# Mutations in an antibody Fv modelled against a Streptomyces ArsR family transcriptional regulator

Target sequence: MNREGPVVLVDGEGVPVPEPLGKLIGFARARILILLDTPRSTSDLVALGGQALGSVGNHLKVLRDACLVERQRVGRSVLYRRTDVGEIIVKASER

Starting Fv: VH: QVQLVESGAEVKKPGSSVKVSCKASGGTFSKYDFSWVRQAPGRGLEWMGRFFPPDDDTNYAQNFPGRVTITADKSTSTVYMELRSLTSDDTAVYYCAREYNIDGLDVWGQGTMVTVSS VL: AIRMTQSPSTLSASVGDRVTITCRASQTVLFDLAWYQQKPGKAPKLLIYDADNLASGVPSRFSGSGSGTEFTLTISSLQPDDFATYYCQQEGEDSQYTFGQGTRLEIK

Predicted structure:
Amino acid sequence: MNREGPVVLVDGEGVPVPEPLGKLIGFARARILILLDTPRSTSDLVALGGQALGSVGNHLKVLRDACLVERQRVGRSVLYRRTDVGEIIVKASER
Amino acid sequence: QVQLVESGAEVKKPGSSVKVSCKASGGTFSKYDFSWVRQAPGRGLEWMGRFFPPDDDTNYAQNFPGRVTITADKSTSTVYMELRSLTSDDTAVYYCAREYNIDGLDVWGQGTMVTVSS
Amino acid sequence: AIRMTQSPSTLSASVGDRVTITCRASQTVLFDLAWYQQKPGKAPKLLIYDADNLASGVPSRFSGSGSGTEFTLTISSLQPDDFATYYCQQEGEDSQYTFGQGTRLEIK
Repeated sequence: MNREGPVVLVDGEGVPVPEPLGKLIGFARARILILLDTPRSTSDLVALGGQALGSVGNHLKVLRDACLVERQRVGRSVLYRRTDVGEIIVKASER
Repeated sequence: QVQLVESGAEVKKPGSSVKVSCKASGGTFSKYDFSWVRQAPGRGLEWMGRFFPPDDDTNYAQNFPGRVTITADKSTSTVYMELRSLTSDDTAVYYCAREYNIDGLDVWGQGTMVTVSS
Repeated sequence: AIRMTQSPSTLSASVGDRVTITCRASQTVLFDLAWYQQKPGKAPKLLIYDADNLASGVPSRFSGSGSGTEFTLTISSLQPDDFATYYCQQEGEDSQYTFGQGTRLEIK
């Protein structure tokens, strides 16, 4: 169950989310955290995950306040990425 | 202990240029973005642009097309703002300010008064 | 560029009052909104970043809220030190910063 657990399709977009992670923090928010295996802008997250900009913004705010995600300006873009704690939670959920 | 210290007040004639310096101390210079913000007497705050030490890059406010140049000297932890083609409308206090990862401008210089008069 | 409009432009209040200042953005800025306090002759001081995060050293009577296009700064019980001008500022993803026009908070 927890070793590379079965992928649960998130509403409408097919981004794989470990079931334990989705149950822990909500599937829409978990999808964003999964997509942040690579640093991405808010626009990238909208395009890849299919959630509306406002929804992506809300989830990123919660994840940042919980210290699971951080952001950094790179040129004219703002890129979001997992913190070390965020990486640990994702890895633990894939077991 | 973090401080931003700006250069002294200046009086300039229309058509000339001004260059204001901002020396940062008490922190790692390359961790922060630096902005220039001005305030005309009795008026609000106006962002002019920003310098990104990690990438040596700049971003300018759209309302100063071609008039502002922001540079830095990393070896002295100093940021500069040059404003060209001055008019009396450029009379203002010029602040430098820093931020960490878009978490607001948390440290400000004392401000540099620039007066443009004929 | 994103326009930021504060209301009211001037607010008169007494010590102990609950005070609310609003800021509207012409398009969504998500949570990328900061609040500053400025006293005459002084540089601005950061109060709130990221819409609702209290900056270091700022008294807990200050709070921020909102998202998208509408934001508020609240002072729960006004103190003498709080009479100042307040500015909101958007920190949009395209790296353009815009300040509101300011709200002057005066003693009644």

The site on the regulator comprised a helical surface, including T42, L53, G57, K61, R64 and D65, and strand and loop residues between E70 and Y80, including R71, R73 and R76. All structures and effects on binding were estimates from structure prediction, not measurements.

Numbering is sequential along each chain. Binder residues are labelled heavy-chain or light-chain, and unlabelled residues belong to the target. Each variant was built on the baseline, the best design up to that point, and compared with it.

## Heavy-chain E99Y/N101Y, light-chain E93T

In CDR-H3, heavy-chain E99 formed a salt bridge with R73, and heavy-chain N101 hydrogen-bonded to the R71 backbone. Light-chain E93 (CDR-L3) hydrogen-bonded to T42. By the model's reckoning, the variant was a far weaker binder, and it was discarded. It could not be placed reliably, so any role for the lost acids remained conjecture.

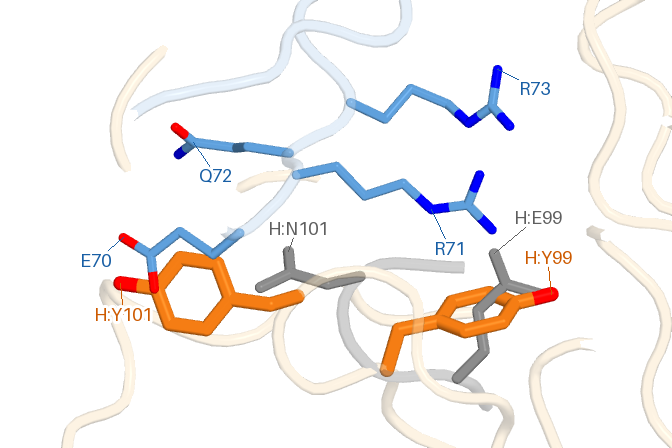
Heavy-chain E99Y/N101Y near E70, R71, Q72 and R73, with old side chains gray, new ones orange and target residues blue. Each close-up shows one of several predicted models, with close polar atoms joined by dashes; the text goes by what most predictions agree on, which may be fewer bonds.

## Heavy-chain E99W, light-chain N53Q/E93I

The same glutamates, partners of R73 and T42, were replaced along with light-chain N53 (CDR-L2), which hydrogen-bonded to K61. Predicted binding moved sharply downward, and the baseline stood. The pose was again uncertain. The shared loss of both glutamates suggested that at least one mattered.

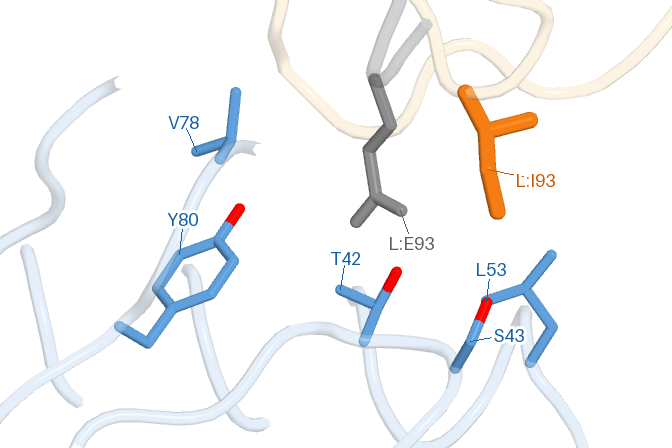
Light-chain E93I with T42, S43, L53, V78 and Y80.

## Heavy-chain F52L, light-chain F31D

Heavy-chain F52 (CDR-H2) rested against R73, and light-chain F31 (CDR-L1) against G57, N58 and K61. With these mutations, the Fv was expected to bind less avidly, and neither was kept. The leucine still met R73, but the aspartate only grazed R64, so lost aromatic packing on the helix was the likelier cause.

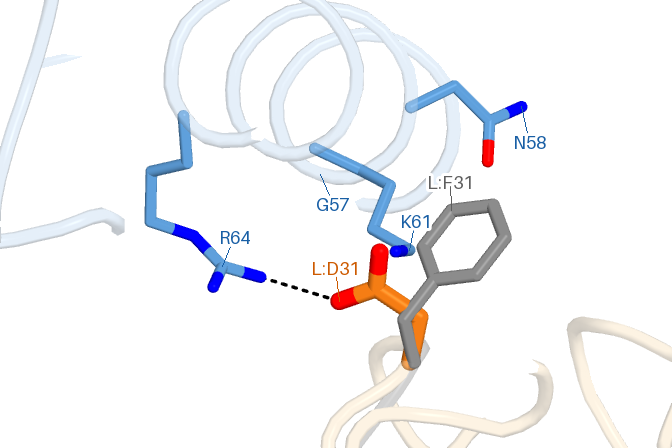
Light-chain F31D with G57, N58, K61 and R64.

## Light-chain L30I/D50Y/D52A

Light-chain L30 (CDR-L1) lay against L53 and G57. In CDR-L2, light-chain D50 paired with K61, R64 and R71, and light-chain D52 with K61, both near the like-charged D65. The model judged the variant a weaker binder, and it was dropped. The isoleucine added contact with T42, the tyrosine met R64 and R71, and the alanine made no lasting contact. The new packing apparently could not replace the salt bridges.

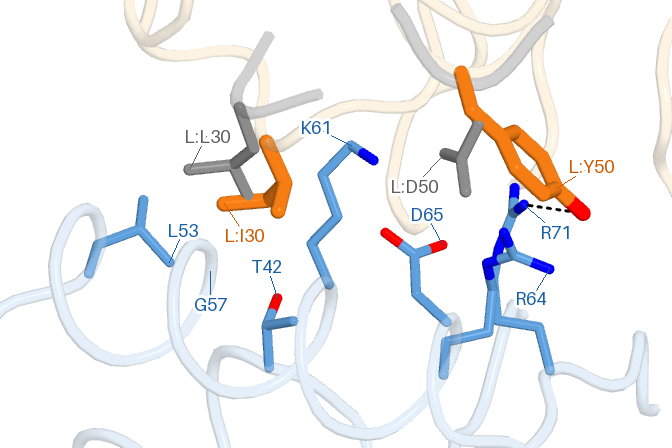
Light-chain L30I/D50Y with T42, L53, G57, K61, R64 and R71.

## Heavy-chain F52S/I102V, light-chain D50E

Heavy-chain F52 contacted R73, heavy-chain I102 (CDR-H3) packed against R71, R73 and V78, and light-chain D50 paired with K61, R64 and R71. Predicted binding moved in neither direction appreciably, and the baseline stayed. The serine hardly reached R73, the valine held only R71, and the glutamate paired only with R64. Retaining the negative charge and the valine's backbone bond to R71 may have sufficed.

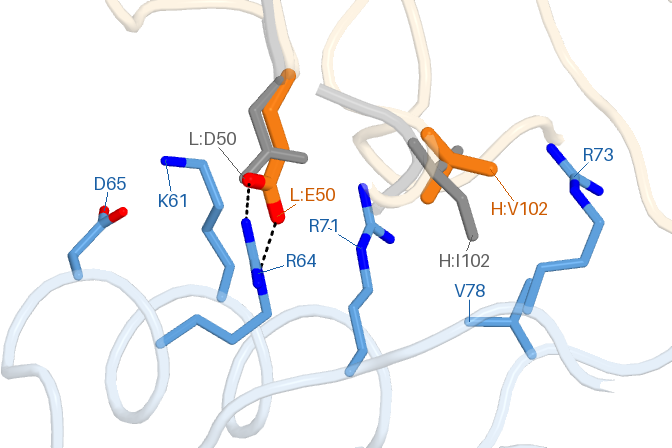
Light-chain D50E and heavy-chain I102V with K61, R64, R71, R73 and V78.

## Heavy-chain D103E, light-chain F31Y/N53H

Heavy-chain D103 (CDR-H3) grazed R64 and R71, light-chain F31 lay on the helix, and light-chain N53 bonded to K61. So mutated, the Fv was predicted to bind more avidly, and it became the baseline. The tyrosine packed against G57, L60, K61 and R71 while hydrogen-bonding to R64, R71 and Y80. The histidine bonded to D65, and the glutamate remained peripheral. Adding a hydroxyl without sacrificing the ring plausibly helped, although no mutation was tested alone.

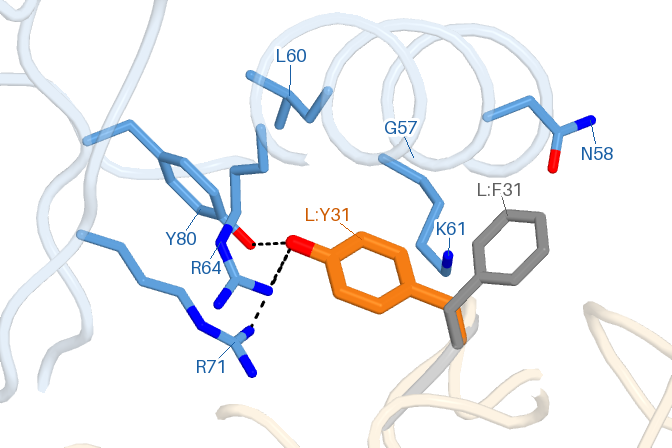
Light-chain F31Y with G57, L60, K61, R64, R71 and Y80.

## Heavy-chain D33T/N101D

Heavy-chain D33 (CDR-H1) formed a salt bridge with R73, and heavy-chain N101 bonded to the R71 backbone. The variant was modelled as a weaker binder and set aside. Both interactions disappeared, as did the bond from light-chain Y97 to R73. Aspartate lacks asparagine's side-chain hydrogen-bond donor, which may have contributed.

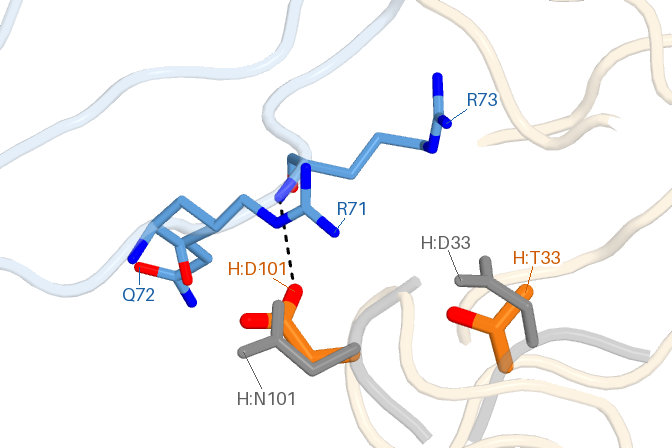
Heavy-chain D33T/N101D with R71, Q72 and R73.

## Heavy-chain I102Q, light-chain Y31F/Y97E

Heavy-chain I102 contacted R71, R73 and V78. Light-chain Y31 bonded to R64, R71 and Y80, and light-chain Y97 (CDR-L3) to R73. The computed direction of binding was downward, leaving the baseline unchanged. The glutamine lost V78, and the phenylalanine packed well but made no hydrogen bonds. These losses perhaps outweighed the glutamate's new salt bridge with R73.

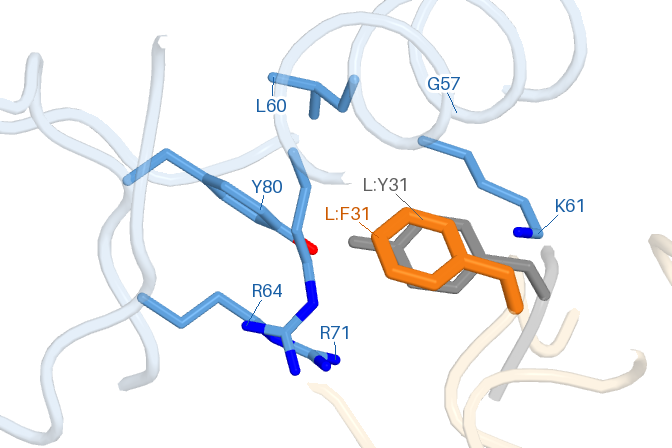
Light-chain Y31F with G57, L60, K61, R64, R71 and Y80.

## Light-chain D32H/D50S

Light-chain D32 (CDR-L1) paired with R71, and light-chain D50 with R64 and R71. With this pair of mutations, the Fv was expected to bind far less avidly, and neither was retained. The histidine bonded to R71 and Y80, but the serine scarcely reached the arginines. Removing both acids probably left this basic patch poorly compensated.

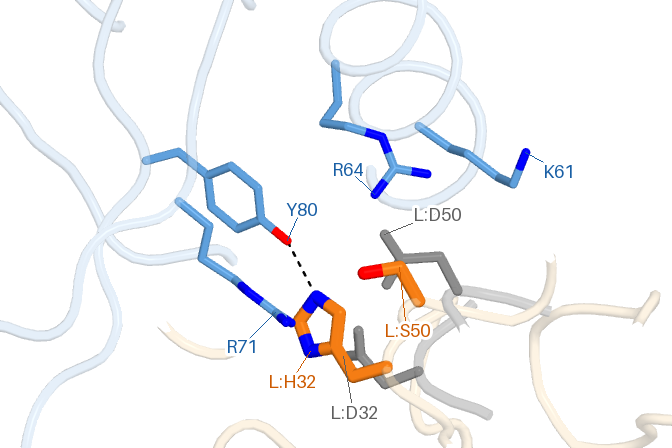
Light-chain D32H/D50S with K61, R64, R71 and Y80.

## Heavy-chain D55Y/N101Q, light-chain S95L

Heavy-chain D55 (CDR-H2) had no stable contact in this baseline, heavy-chain N101 bonded to the R71 backbone, and light-chain S95 (CDR-L3) to the R76 backbone. By the model's estimate, the variant was a stronger binder, and all three mutations were carried forward. The tyrosine brushed R73 and V74, the glutamine lay against Q72, and the leucine against R76. Light-chain D50 regained a backbone bond to K61. These modest changes gave no clear explanation.

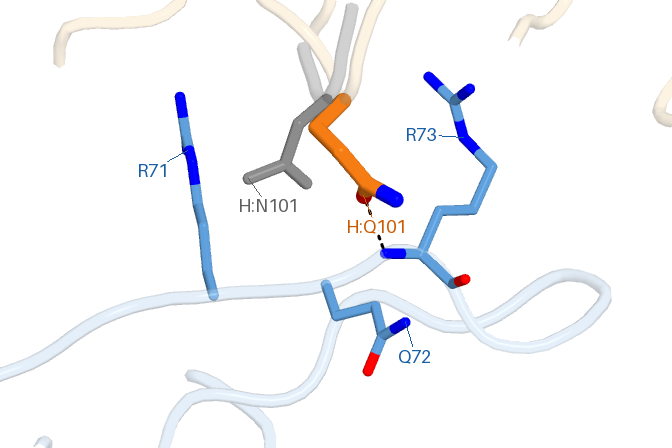
Heavy-chain N101Q with R71, Q72 and R73.

## Light-chain D32L/Q96P

Light-chain D32 formed a salt bridge with R71, while light-chain Q96 (CDR-L3) had no persistent contact. Predicted binding moved upward, making this the baseline. The leucine only skimmed R71 and Y80, and the proline stayed clear of the target. However, heavy-chain D33 and F52 now engaged Q72, and heavy-chain R50 bonded to the R73 backbone. The benefit may have been indirect, perhaps through proline restricting the loop.

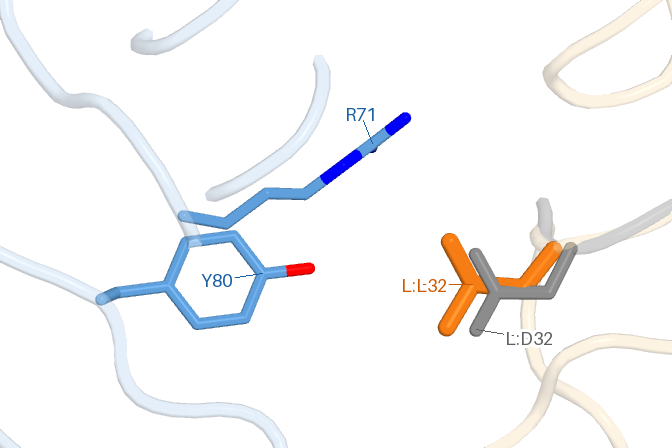
Light-chain D32L with R71 and Y80.

## Heavy-chain Q101D, light-chain G92M/Y97D

Heavy-chain Q101 now hydrogen-bonded to R64, E70 and the R71 backbone. Light-chain G92 (CDR-L3) bonded to R73 through its backbone, and light-chain Y97 through its side chain. With these changes, less avid binding was predicted, and they were discarded. The heavy-chain aspartate paired with R71 but lost R64 and E70, while both light-chain positions released R73. One new salt bridge seemingly could not offset this.

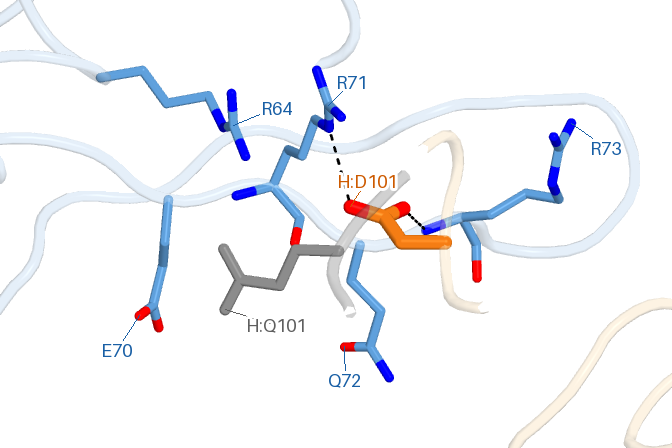
Heavy-chain Q101D with R64, E70, R71, Q72 and R73.

## Heavy-chain F52A, light-chain L30R/Y97F

Heavy-chain F52 rested on Q72, light-chain L30 on T42 and L53, and light-chain Y97 bonded to R73. The model reckoned the variant a much weaker binder, and the baseline held. The alanine lost contact, the arginine kept only L53, and the phenylalanine met R73 without hydrogen-bonding. Since serine had been tolerated at heavy-chain position 52, the light-chain changes were the likelier causes.

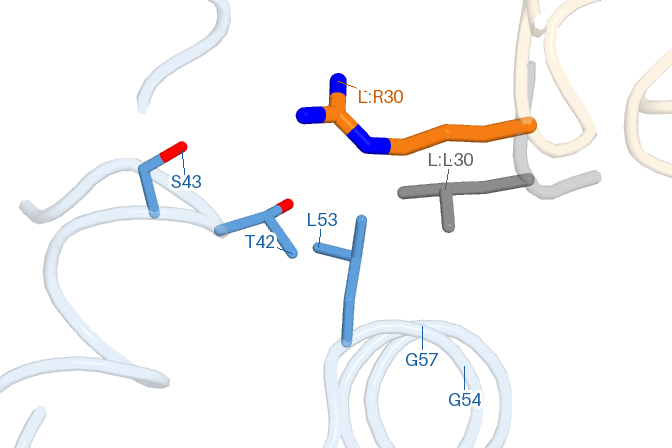
Light-chain L30R with T42, S43, L53, G54 and G57.

## Heavy-chain Q101N/I102G

Heavy-chain Q101 bonded to R64, E70 and R71. Heavy-chain I102 contacted R71, R73 and V78, with a backbone bond to R71. Computed binding showed essentially no shift, and the variant was not adopted. The asparagine bonded to R64 and R71, as did the glycine backbone, which perhaps compensated for the lost packing.

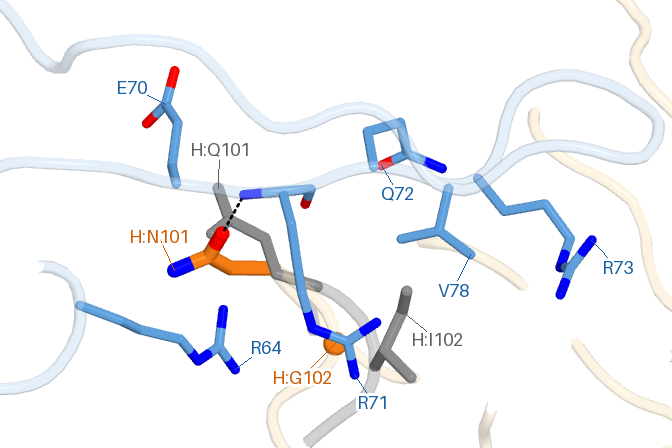
Heavy-chain Q101N/I102G with R64, E70, R71, Q72, R73 and V78.

## Heavy-chain N59K, light-chain L30I

Heavy-chain N59 (CDR-H2) lightly touched R73, G75 and R76, and light-chain L30 contacted T42 and L53. With both replaced, the Fv was expected to bind much less avidly, and the variant was dropped. The lysine found no partner, the isoleucine exchanged T42 for G57, and heavy-chain D33 and F52 left Q72. Positive charge near the target's arginines may have been unfavorable, though these shifts hardly explained so large an effect.

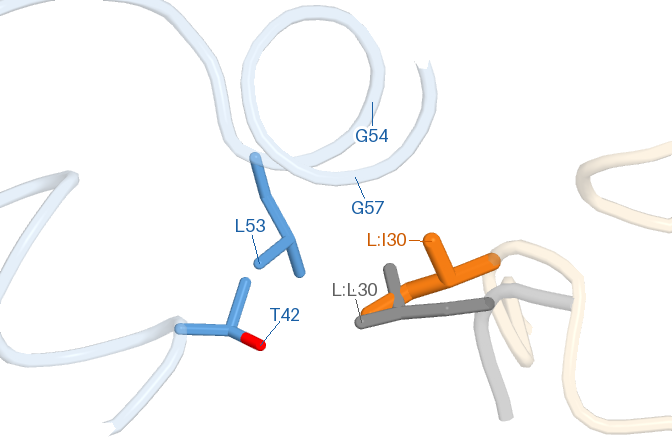
Light-chain L30I with T42, L53, G54 and G57.

## Heavy-chain R50Y/I102W, light-chain Y97F

Heavy-chain R50 (CDR-H2) bonded to the R73 backbone despite their like charges. Heavy-chain I102 made its backbone bond to R71, and light-chain Y97 bonded to R73. In the model, the variant was a far weaker binder, so the baseline remained. The new tyrosine bonded to R73 and G75, but the tryptophan lost R71 and the phenylalanine disengaged. Tryptophan's bulk may have displaced the backbone bond that valine and glycine had preserved.

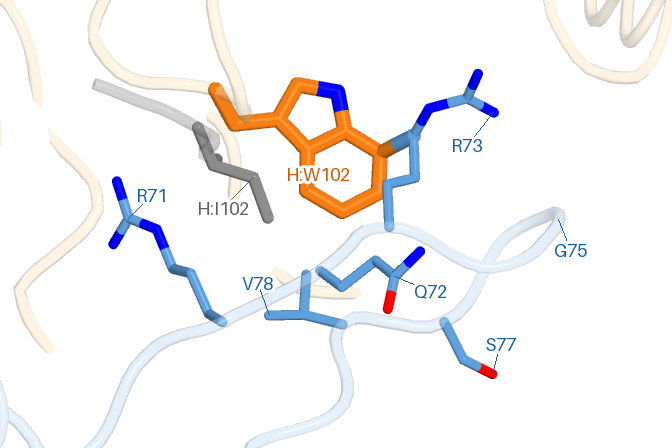
Heavy-chain I102W with R71, Q72, R73, G75, S77 and V78.

## Heavy-chain Q101R, light-chain L30Q/L95Y

Heavy-chain Q101 linked R64, E70 and R71, light-chain L30 contacted T42 and L53, and light-chain L95 lay against R73 and R76. The predicted trend in binding was downward, and nothing was carried forward. The arginine paired with E70 but lost R64, the glutamine added a bond to T42, and the tyrosine kept only R76. A cation probably suited the surroundings of R64 and R71 less well than an amide.

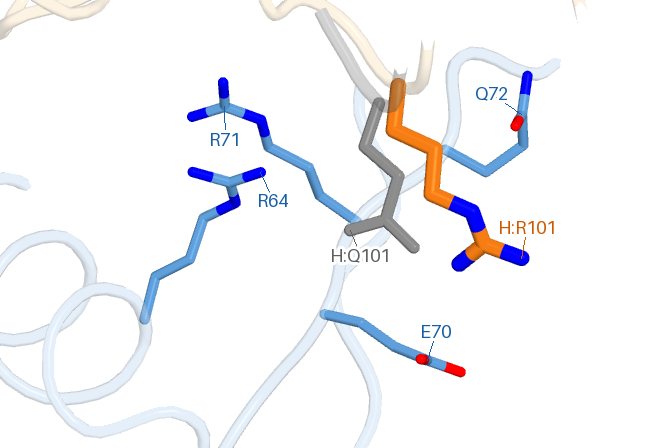
Heavy-chain Q101R with R64, E70, R71 and Q72.

## Light-chain L30F/D50W/L95Q

Light-chain L30 contacted T42 and L53, light-chain D50 paired with R64 and R71, and light-chain L95 contacted R73 and R76. With these mutations, far less avid binding was predicted, and the baseline was kept. The phenylalanine retained only L53, and the glutamine scarcely met R76. The tryptophan lay against L60, K61 and R71, but packing again appeared a poor substitute for the salt bridges.

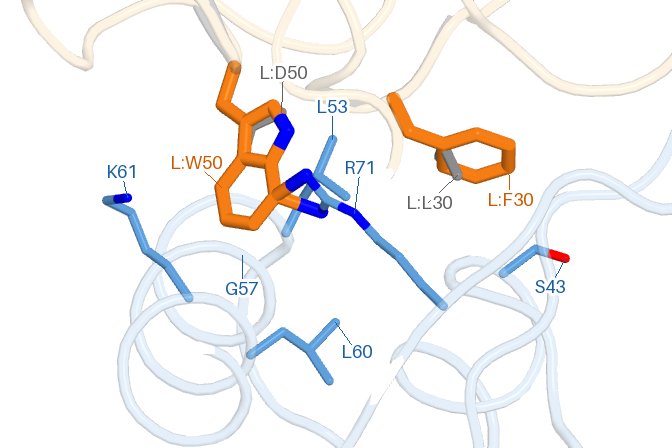
Light-chain L30F/D50W with L53, L60, K61 and R71, with the old binder superposed on the new pose.

## Final design and the target's preferences

The best design carried heavy-chain D55Y/N101Q/D103E and light-chain F31Y/D32L/N53H/S95L/Q96P. Its interface was modelled with confidence, and it was predicted to bind far better than the starting Fv.

Final Fv: VH: QVQLVESGAEVKKPGSSVKVSCKASGGTFSKYDFSWVRQAPGRGLEWMGRFFPPYDDTNYAQNFPGRVTITADKSTSTVYMELRSLTSDDTAVYYCAREYQIEGLDVWGQGTMVTVSS VL: AIRMTQSPSTLSASVGDRVTITCRASQTVLYLLAWYQQKPGKAPKLLIYDADHLASGVPSRFSGSGSGTEFTLTISSLQPDDFATYYCQQEGEDLPYTFGQGTRLEIK

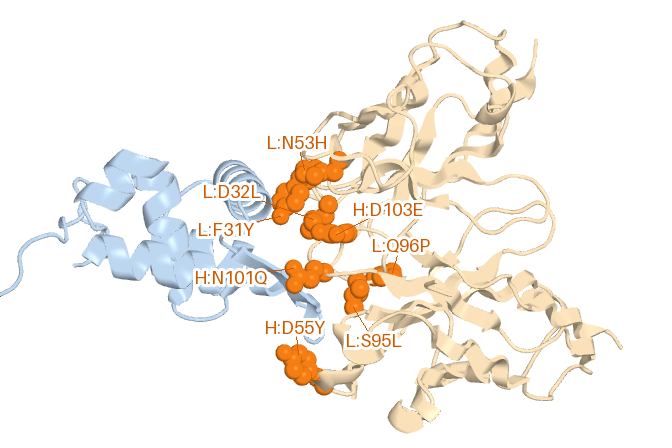
The final complex, with the target pale blue, the binder pale orange and side chains differing from the start as orange spheres.

Because mutations were tested in groups, individual preferences were inferred. Around K61, R64 and R71, the predictions favored an acid at light-chain position 50 and tyrosine at light-chain position 31, whereas the acid at light-chain position 32 was dispensable. Along the strand, they favored a neutral amide at heavy-chain position 101 and a residue no larger than isoleucine at heavy-chain position 102, with its backbone bonded to R71. Tyrosine at light-chain position 97 suited R73, and leucines at light-chain positions 30 and 95 suited L53 and R76, respectively.

The predictions argued against replacing heavy-chain E99 and light-chain E93 together, removing either light-chain tyrosine's hydroxyl, placing a charge at heavy-chain position 101, or adding cations near this basic site. Overall, they favored well-placed acids supported by side chains that both packed and hydrogen-bonded.